# Designing a nanobody against a DUF1579 domain-containing protein

The target is a DUF1579 domain-containing protein from Flavobacteriaceae.

Target sequence: MTKTIDSRFVGKWKGSDEGKVIPGQINFWMMHRKINGTFEIIFETHYEDGTAEQFFETGNWYVIDDVFYEYRESDEQTDAYQFEFLSPQIIQFIEINSDNENLYIFKDYKLIEN

Starting nanobody, numbered sequentially along the chain: QVQLVESGGGVVQAGGSLRLSCAASGSIAGFSTYAWYRQAPGNVRRLVAAITRDVGVTNYEDSVRGRFTISRDNAENTVSLQMNSLKPEDTAIYYCNVSRPTRGSGSGSESWGQGTQVTVSS

Here is the predicted structure of the unmutated complex.
């Protein structure tokens, strides 16, 4: 299968898990996908007591057969998502789960770049 | 990769106490949450307790609330589970877990220990 770099995903994007993933926290991110197939992401995690902290990740992204793949360098794991462009500035991602469980959906909102 | 080593399991009478410990090593930068899970025979692995690394926010399953206490020592990269008032239904293999935020729901990047057996006899 051939990895492709779909230029529509390139740029700086923001999003959130809306508190639906890890108990007791809500995560926001700023994602920078580059045309060379790399990414940098900053998570800002907010906890129930009002404190927050940042986490950084890097890795690679690519598309195979209309599935979006995101590889993290830190743990060498790859996540896979179906996707839909709701507009050029909004990408909806739908998590692919091997156990056919409930779908998790999140969005990237494009940031204005110079 | 993160490596996790559990200890402190064993056999104990109902009403007794045990303290589990888990030491994390390796590529531990970036994980946000320690957790303990357990799996009784024939059942799925289920969350018991979790604690966030830097802030210390805790979460417990209902059946252990008030009896178990999760704590962490960031200088030693360890998480512990103090288990008091143990019941036969607490019998399970207990697994240490670390996770970090990701964009998906797969609990982010996770690492698991090998598990430690806890057996509570009546």
């Amino acid at each position: 299968m051939t990895k492709t770099i779909d230029s529509r995903f390139v740029g700086k994007w923001k999003g959130s898990d809306e508190g639906k993933v890890i108990p007791g926290q809500i995560n926001f991110w700023m994602m920078h996908r580059k045309i060379n197939g790399t990414f940098e992401i900053i998570f800002e995690t907010h906890y129930e007591d009002g404190t927050a902290e940042q986490f950084f990740e890097t890795g690679n992204w690519y598309v195979i057969d209309d599935v979006f793949y995101e590889y993290r360098e830190s743990d060498e794991q790859t996540d896979a998502y179906q996707f839909e462009f709701l507009s050029p500035q909004i990408i909806q991602f739908i998590e692919i789960n091997s156990d056919n469980e409930n779908l998790y959906i999140f969005k990237d909102y494009k940031l204005i770049e110079n | 990769q993160v490596q996790l080593v559990e200890s402190g399991g064993g056999v104990v009478q109902a009403g007794g106490s045990l303290r589990l410990s888990c030491a994390a090593s390796g590529s531990i930068a970036g994980f946000s949450t320690y957790a303990w899970y357990r799996q009784a025979p024939g059942n799925v692995r289920r969350l018991v307790a979790a604690i966030t690394r830097d802030v210390g926010v805790t979460n417990y399953e209902d059946s252990v609330r008030g009896r178990f206490t999760i704590s962490r020592d960031n200088a030693e990269n360890t998480v512990s589970l103090q288990m008091n008032s143990l019941k036969p239904e607490d019998t399970a293999i207990y697994y240490c877990n670390v996770s970090r935020p990701t964009r998906g729901s797969g609990s982010g990047s996770e690492s698991w220990g090998q598990g430690t057996q806890v057996t509570v006899s009546s």

All structures and binding changes described here are computed predictions, not experimental observations.

## Round 1: Thr102→Pro

Thr102→Pro, in the nanobody's CDR3, is predicted to be deleterious. Threonine rests against target Arg72, whereas the proline variant has no reliable bound model. Proline removes a backbone NH and restricts the chain, which may distort the loop.

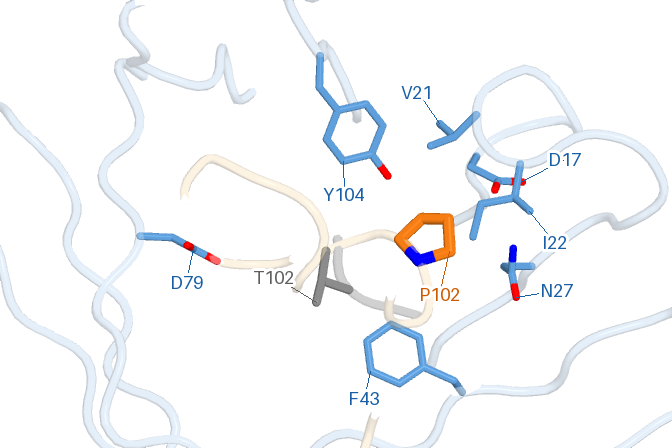
Thr102→Pro near target Asn27, Phe43 and Asp79, with the old side chain gray, the new one orange and target residues blue. Dashes in these pictures mark polar contacts in a single prediction; only those that persist from model to model count as bonds in the text.

## Round 2: Pro101→Gly

Pro101→Gly, also in CDR3, is computed to be unfavorable. The proline ring lies against target Asn27, Phe43 and Phe55. The variant cannot be placed with confidence, plausibly because glycine offers neither that nonpolar surface nor proline's rigidity.

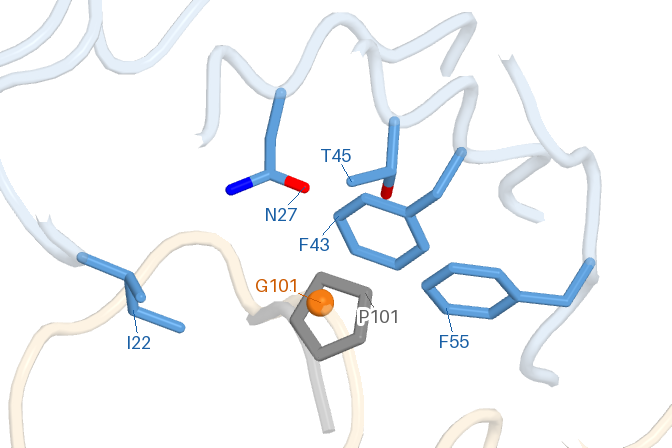
Pro101→Gly with target Asn27, Phe43 and Phe55.

## Round 3: Thr33→Leu

In CDR1, Thr33→Leu is predicted to be neutral. Threonine grazes target Gln25, and leucine adds only a glancing contact with target Tyr47. The parent sequence stays.

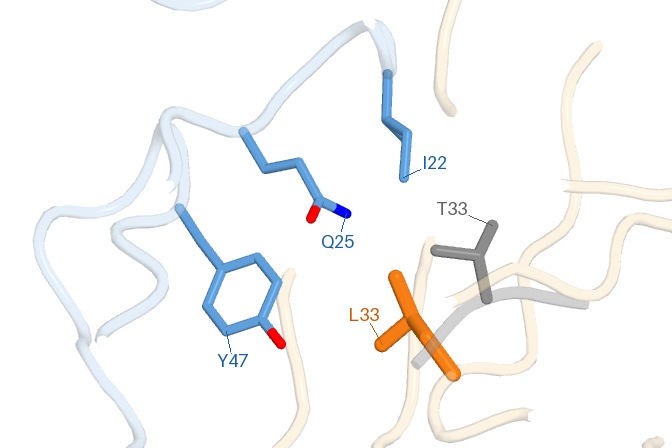
Thr33→Leu with target Gln25 and Tyr47.

## Round 4: Pro101→Tyr and Thr102→Ser

With Pro101→Tyr and Thr102→Ser in CDR3, the nanobody is expected to be a weaker binder, and its placement is uncertain. Tyrosine may fit poorly where the compact proline meets target Phe43 and Phe55, but this round cannot separate the changes.

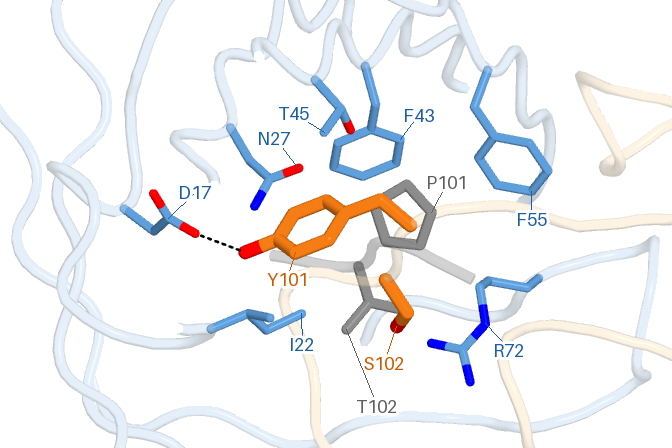
Pro101→Tyr and Thr102→Ser with target Phe43, Phe55 and Arg72.

## Round 5: Asn59→Ser

Asn59→Ser, in CDR2, is predicted to be neutral. Asparagine only brushes target Pro23, so serine's lack of a lasting contact seems to cost little. The starting design remains the parent sequence.

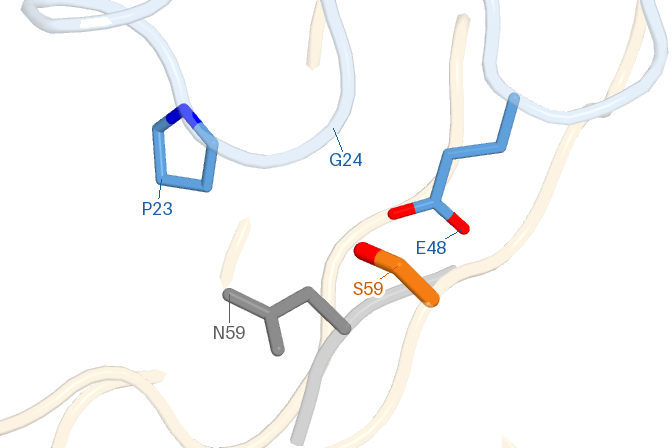
Asn59→Ser with target Pro23, Gly24 and Glu48.

## Round 6: Thr52→Arg and Ser109→Ala

Together, Thr52→Arg in CDR2 and Ser109→Ala in CDR3 are computed to be favorable. Arginine keeps threonine's packing against target Tyr47, adds salt bridges to target Asp49 and Glu53, and hydrogen-bonds to target Thr51. Position 109 trades faint contacts with target Arg72 and Asp75 for others with target Val21 and Ile22. Elsewhere, nanobody Glu110 settles against target Ile22, while nanobody Thr102 loosens from target Arg72.

A long cation suits this acidic patch, although neither change is tested alone. Both enter the parent sequence.

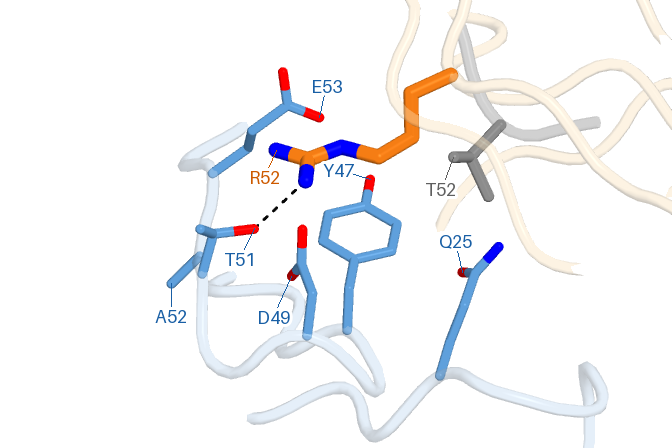
Thr52→Arg with target Tyr47, Asp49, Thr51 and Glu53.

## Round 7: Gly108→Tyr

Gly108→Tyr, in CDR3, is predicted to be strongly deleterious. Glycine makes only slight contact with target Arg72 and Asp75, yet the variant has no dependable bound structure. The loop may need glycine's flexibility or lack room for a ring.

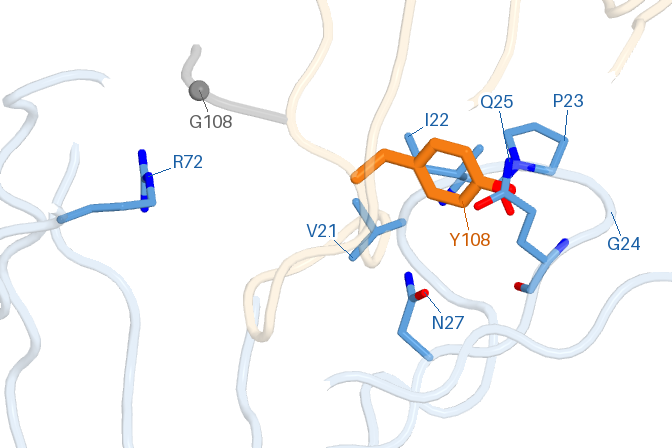
Gly108→Tyr, overlaid on the parent sequence's pose, with target Ile22, Gln25 and Arg72.

## Round 8: Asn59→Met

The CDR2 variant Asn59→Met is expected to be a weaker binder, with no convincing pose. Asparagine has no persistent target contact in this parent sequence, so the contacts do not explain the result.

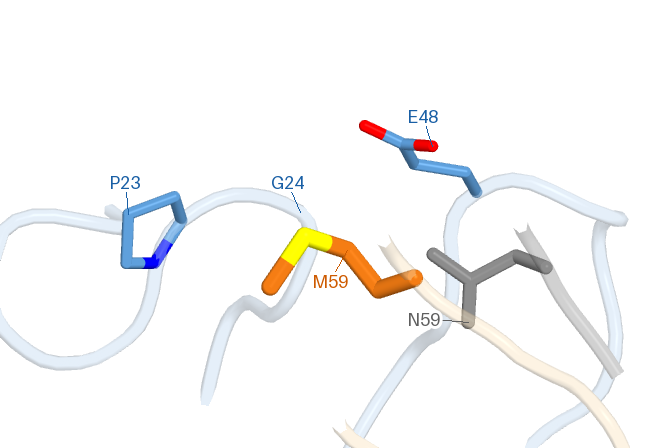
Asn59→Met with target Pro23, Gly24 and Glu48.

## Round 9: Asn59→Val and Arg100→Asp

Combining Asn59→Val in CDR2 with Arg100→Asp in CDR3 is computed to be highly unfavorable, and no reliable complex emerges. Arginine forms salt bridges with target Glu57 and Asp75 and a hydrogen bond with target Ser74, despite lying near target Arg72. Aspartate would probably repel those acids, though the valine may also contribute.

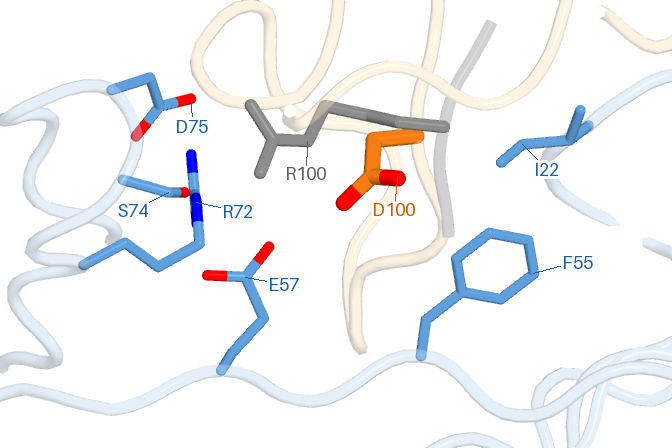
Arg100→Asp with target Glu57, Arg72, Ser74 and Asp75.

## Round 10: Val57→Tyr and Thr102→Glu

Val57→Tyr in CDR2, paired with Thr102→Glu in CDR3, is predicted to be deleterious. Where valine skims target Asp49, tyrosine leans on target Glu53. Glutamate gains a salt bridge to target Arg72 but sits near target Asp75 and Asp79.

Meanwhile, nanobody Arg52 loses its links to target Asp49 and Thr51, and nanobody Glu110 leaves target Ile22. Repulsion and these losses may outweigh the new bridge.

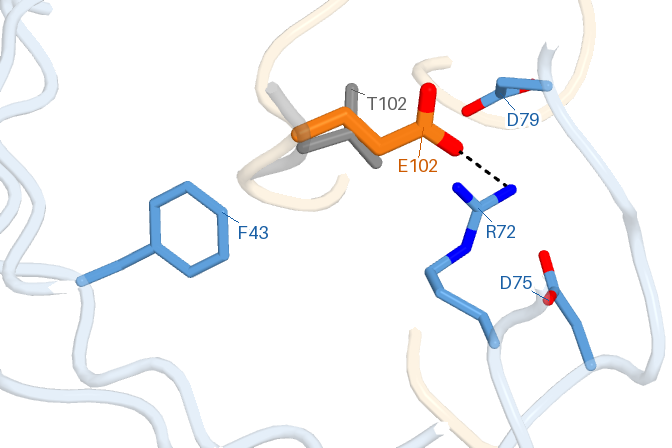
Thr102→Glu with target Arg72, Asp75 and Asp79.

## Round 11: Arg100→His

Arg100→His, in CDR3, is computed to be unfavorable. Histidine packs against target Phe55 and hydrogen-bonds to target Glu57 and Ser74, but arginine's salt bridges are gone. The nanobody also shifts, breaking the bridge from its Arg52 to target Asp49. As in round 9, this site appears to prefer a positive charge.

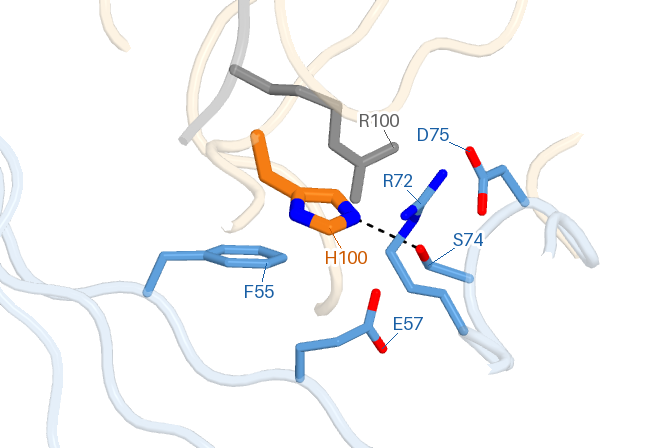
Arg100→His with target Phe55, Glu57, Ser74 and Asp75.

## Round 12: Val57→Leu and Arg103→Tyr

A nanobody carrying Val57→Leu in CDR2 and Arg103→Tyr in CDR3 is expected to be a weaker binder. Leucine, like valine, hardly reaches target Asp49. Arginine occupies a pocket of target Trp29, Met31, Ile41, Phe43 and Phe106, forming salt bridges with target Glu70 and Asp108 near target Arg33.

Tyrosine keeps much of that packing and hydrogen-bonds to target Arg33 and Asp108, but forms no salt bridges. Nanobody Glu110 also loses target Ile22. The cost cannot be assigned to either change alone.

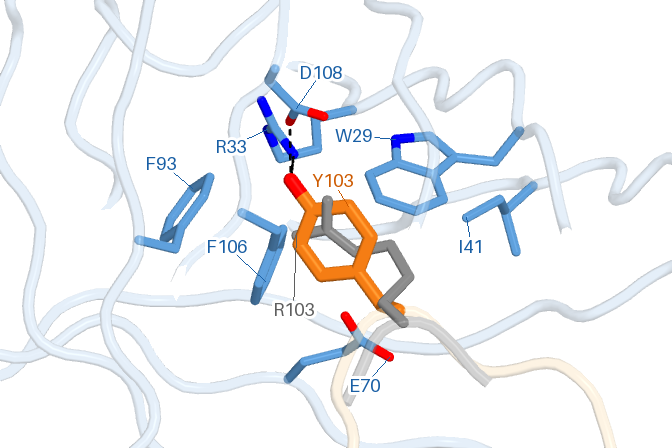
Arg103→Tyr with target Trp29, Arg33, Glu70 and Asp108.

## Round 13: Gly106→Arg

Gly106→Arg, in CDR3, is predicted to be deleterious. Glycine's backbone hydrogen-bonds to target Glu95, while the arginine variant finds no trustworthy pose. Despite the nearby acid, a long side chain may obstruct this close backbone approach.

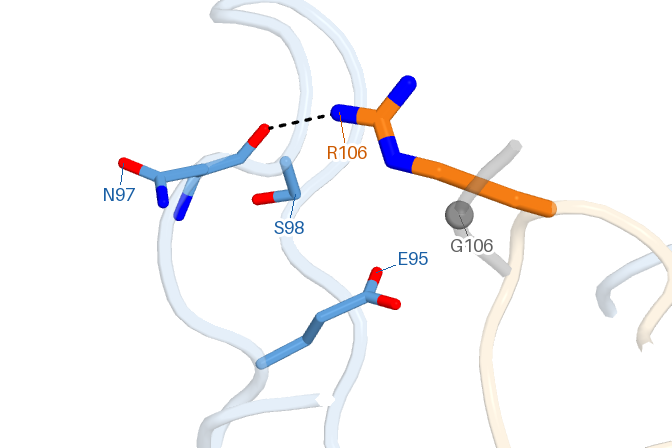
Gly106→Arg with target Glu95, Asn97 and Ser98.

## Round 14: Thr102→Val and Arg103→Tyr

The CDR3 pair Thr102→Val and Arg103→Tyr is predicted to be neutral. Valine, like threonine, lightly contacts target Phe43 and Arg72. Tyrosine again fills the pocket and hydrogen-bonds to target Arg33 and Asp108, and its backbone takes over the bond from nanobody Gly104 to target Tyr81. Salt bridges at 103 therefore seem dispensable in this context. The parent sequence is unchanged.

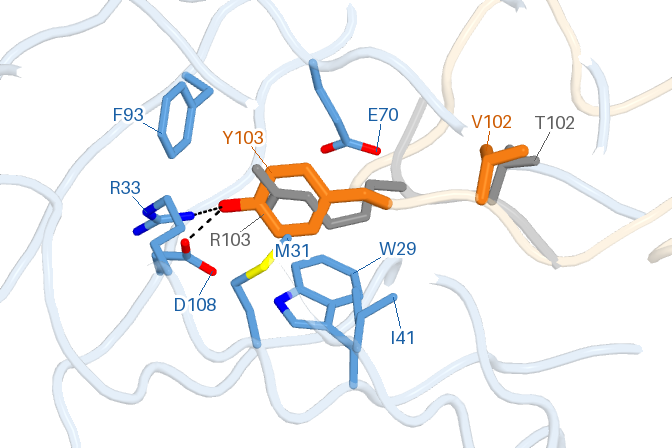
Arg103→Tyr and Thr102→Val with target Trp29, Arg33, Glu70 and Asp108.

## Round 15: Arg103→Lys

Arg103→Lys, in CDR3, is computed to be neutral. Lysine preserves the salt bridges to target Glu70 and Asp108 and most of the packing, apart from target Met31. Its hydrocarbon stem and charged tip apparently do much the same job, and arginine stays.

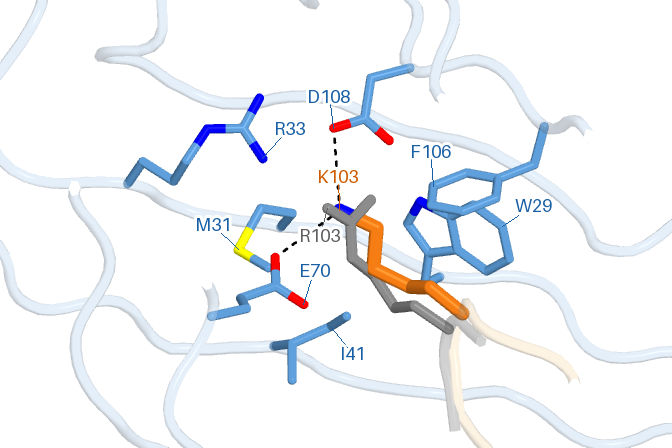
Arg103→Lys with target Trp29, Met31, Glu70 and Asp108.

## Round 16: Asp54→Arg

In CDR2, Asp54→Arg is predicted to be beneficial. Aspartate holds a negative charge close to target Glu53. Arginine removes that likely repulsion, hydrogen-bonds to the backbone of target Gln54 and lies against target Phe55. It joins the parent sequence.

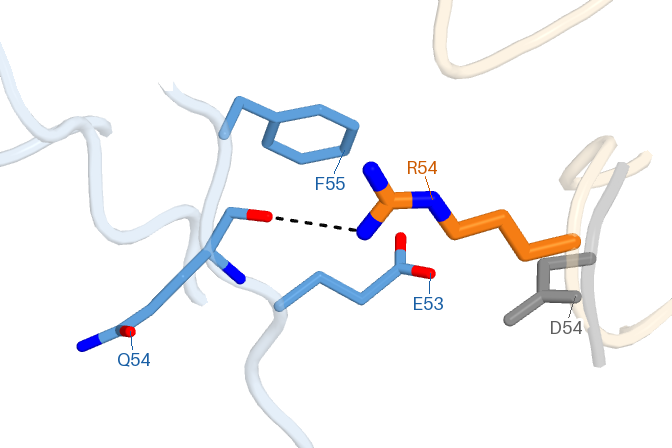
Asp54→Arg with target Glu53, Gln54 and Phe55.

## Round 17: Ala29→Ser

Ala29→Ser, in CDR1, is predicted to be neutral. Neither residue maintains contact with the target, and the parent sequence keeps alanine.

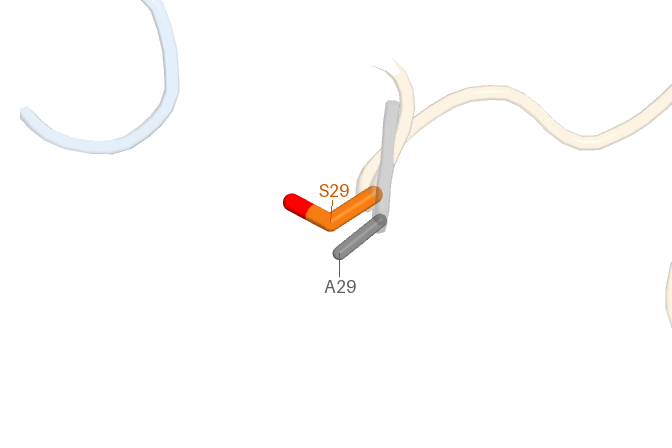
Ala29→Ser, with no target residue near enough to draw.

## Round 18: Thr102→Ser

With Thr102→Ser in CDR3, the nanobody is expected to be a stronger binder. Serine retains the light contacts with target Phe43 and Arg72 and also grazes target Trp29 and Asp79. These hardly explain the gain, though losing a methyl group may ease the loop's fit. The result casts suspicion on Pro101→Tyr in round 4, albeit in a different background. Serine is carried forward.

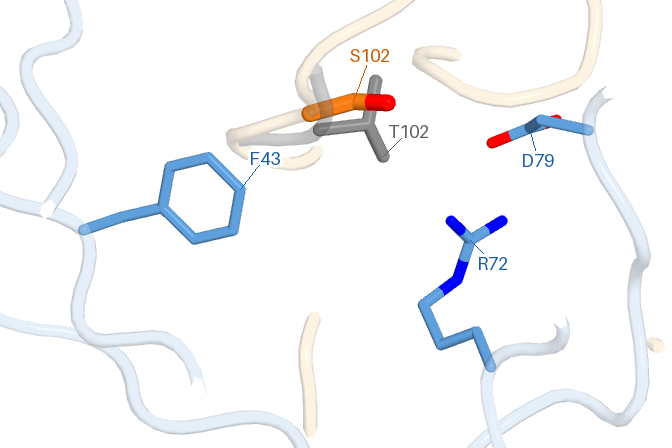
Thr102→Ser with target Phe43, Arg72 and Asp79.

## Round 19: Ala29→Ser and Gly104→Met

Ala29→Ser in CDR1 together with Gly104→Met in CDR3 is computed to be favorable. Serine still sits clear of the target. Methionine spreads across target Asp79, Tyr81 and Glu95, while glycine's backbone bond to target Tyr81 passes to nanobody Arg103. Nanobody Thr33 gains a hydrogen bond to target Gln25, and nanobody Arg100 loses its bond to target Ser74.

Since Ala29→Ser alone is predicted to be neutral in round 17, methionine's added packing probably accounts for the gain. Both changes are kept.

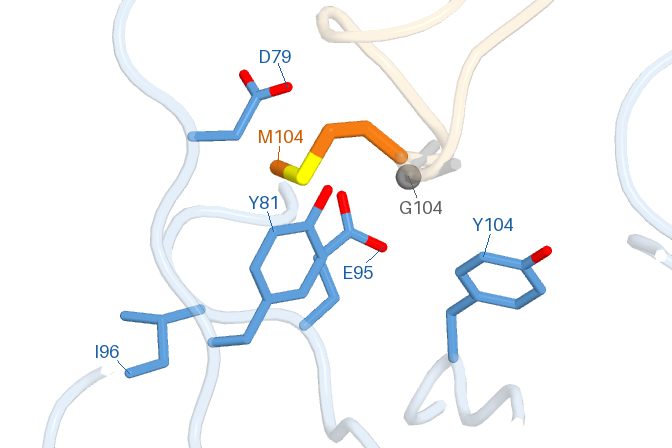
Gly104→Met with target Asp79, Tyr81 and Glu95.

## The final design

The best design overall carries Ala29→Ser, Thr52→Arg, Asp54→Arg, Thr102→Ser, Gly104→Met and Ser109→Ala. It is expected to be a much stronger binder than the starting nanobody, and its interface is modelled with confidence.

Final sequence: QVQLVESGGGVVQAGGSLRLSCAASGSISGFSTYAWYRQAPGNVRRLVAAIRRRVGVTNYEDSVRGRFTISRDNAENTVSLQMNSLKPEDTAIYYCNVSRPSRMSGSGAESWGQGTQVTVSS

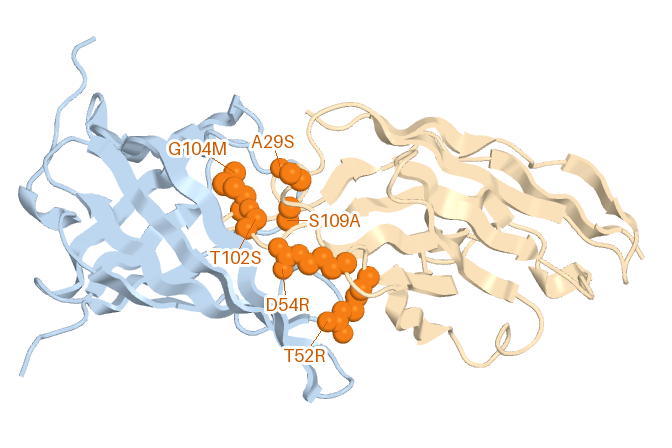
The final complex, with the target pale blue, the nanobody pale orange and side chains that differ from the start as orange spheres.

## What this target wants from a binder

The predictions favor long, positive side chains facing the target's acidic patches. Nanobody Arg52 pairs with target Asp49 and Glu53, Arg54 replaces an acid beside that patch, and Arg100 bridges target Glu57 and Asp75.

In CDR3, they favor proline at 101 against target Phe43 and Phe55, a small serine at 102, and methionine at 104 over target Tyr81. Position 103 suits a large side chain that can pack in the pocket at target Trp29 and offer a polar tip to target Asp108. Arginine or lysine serves, as does tyrosine alongside valine at 102. Nanobody Ser105 ties the loop to target Glu95.

The predictions argue against acids at nanobody positions 54 and 100, and possibly 102. They also disfavor histidine at 100, proline at 102, methionine at 59, and bulky replacements for the glycines at 106 and 108. The changes tried at the peripheral positions 29 and 33 offer no predicted gain on their own.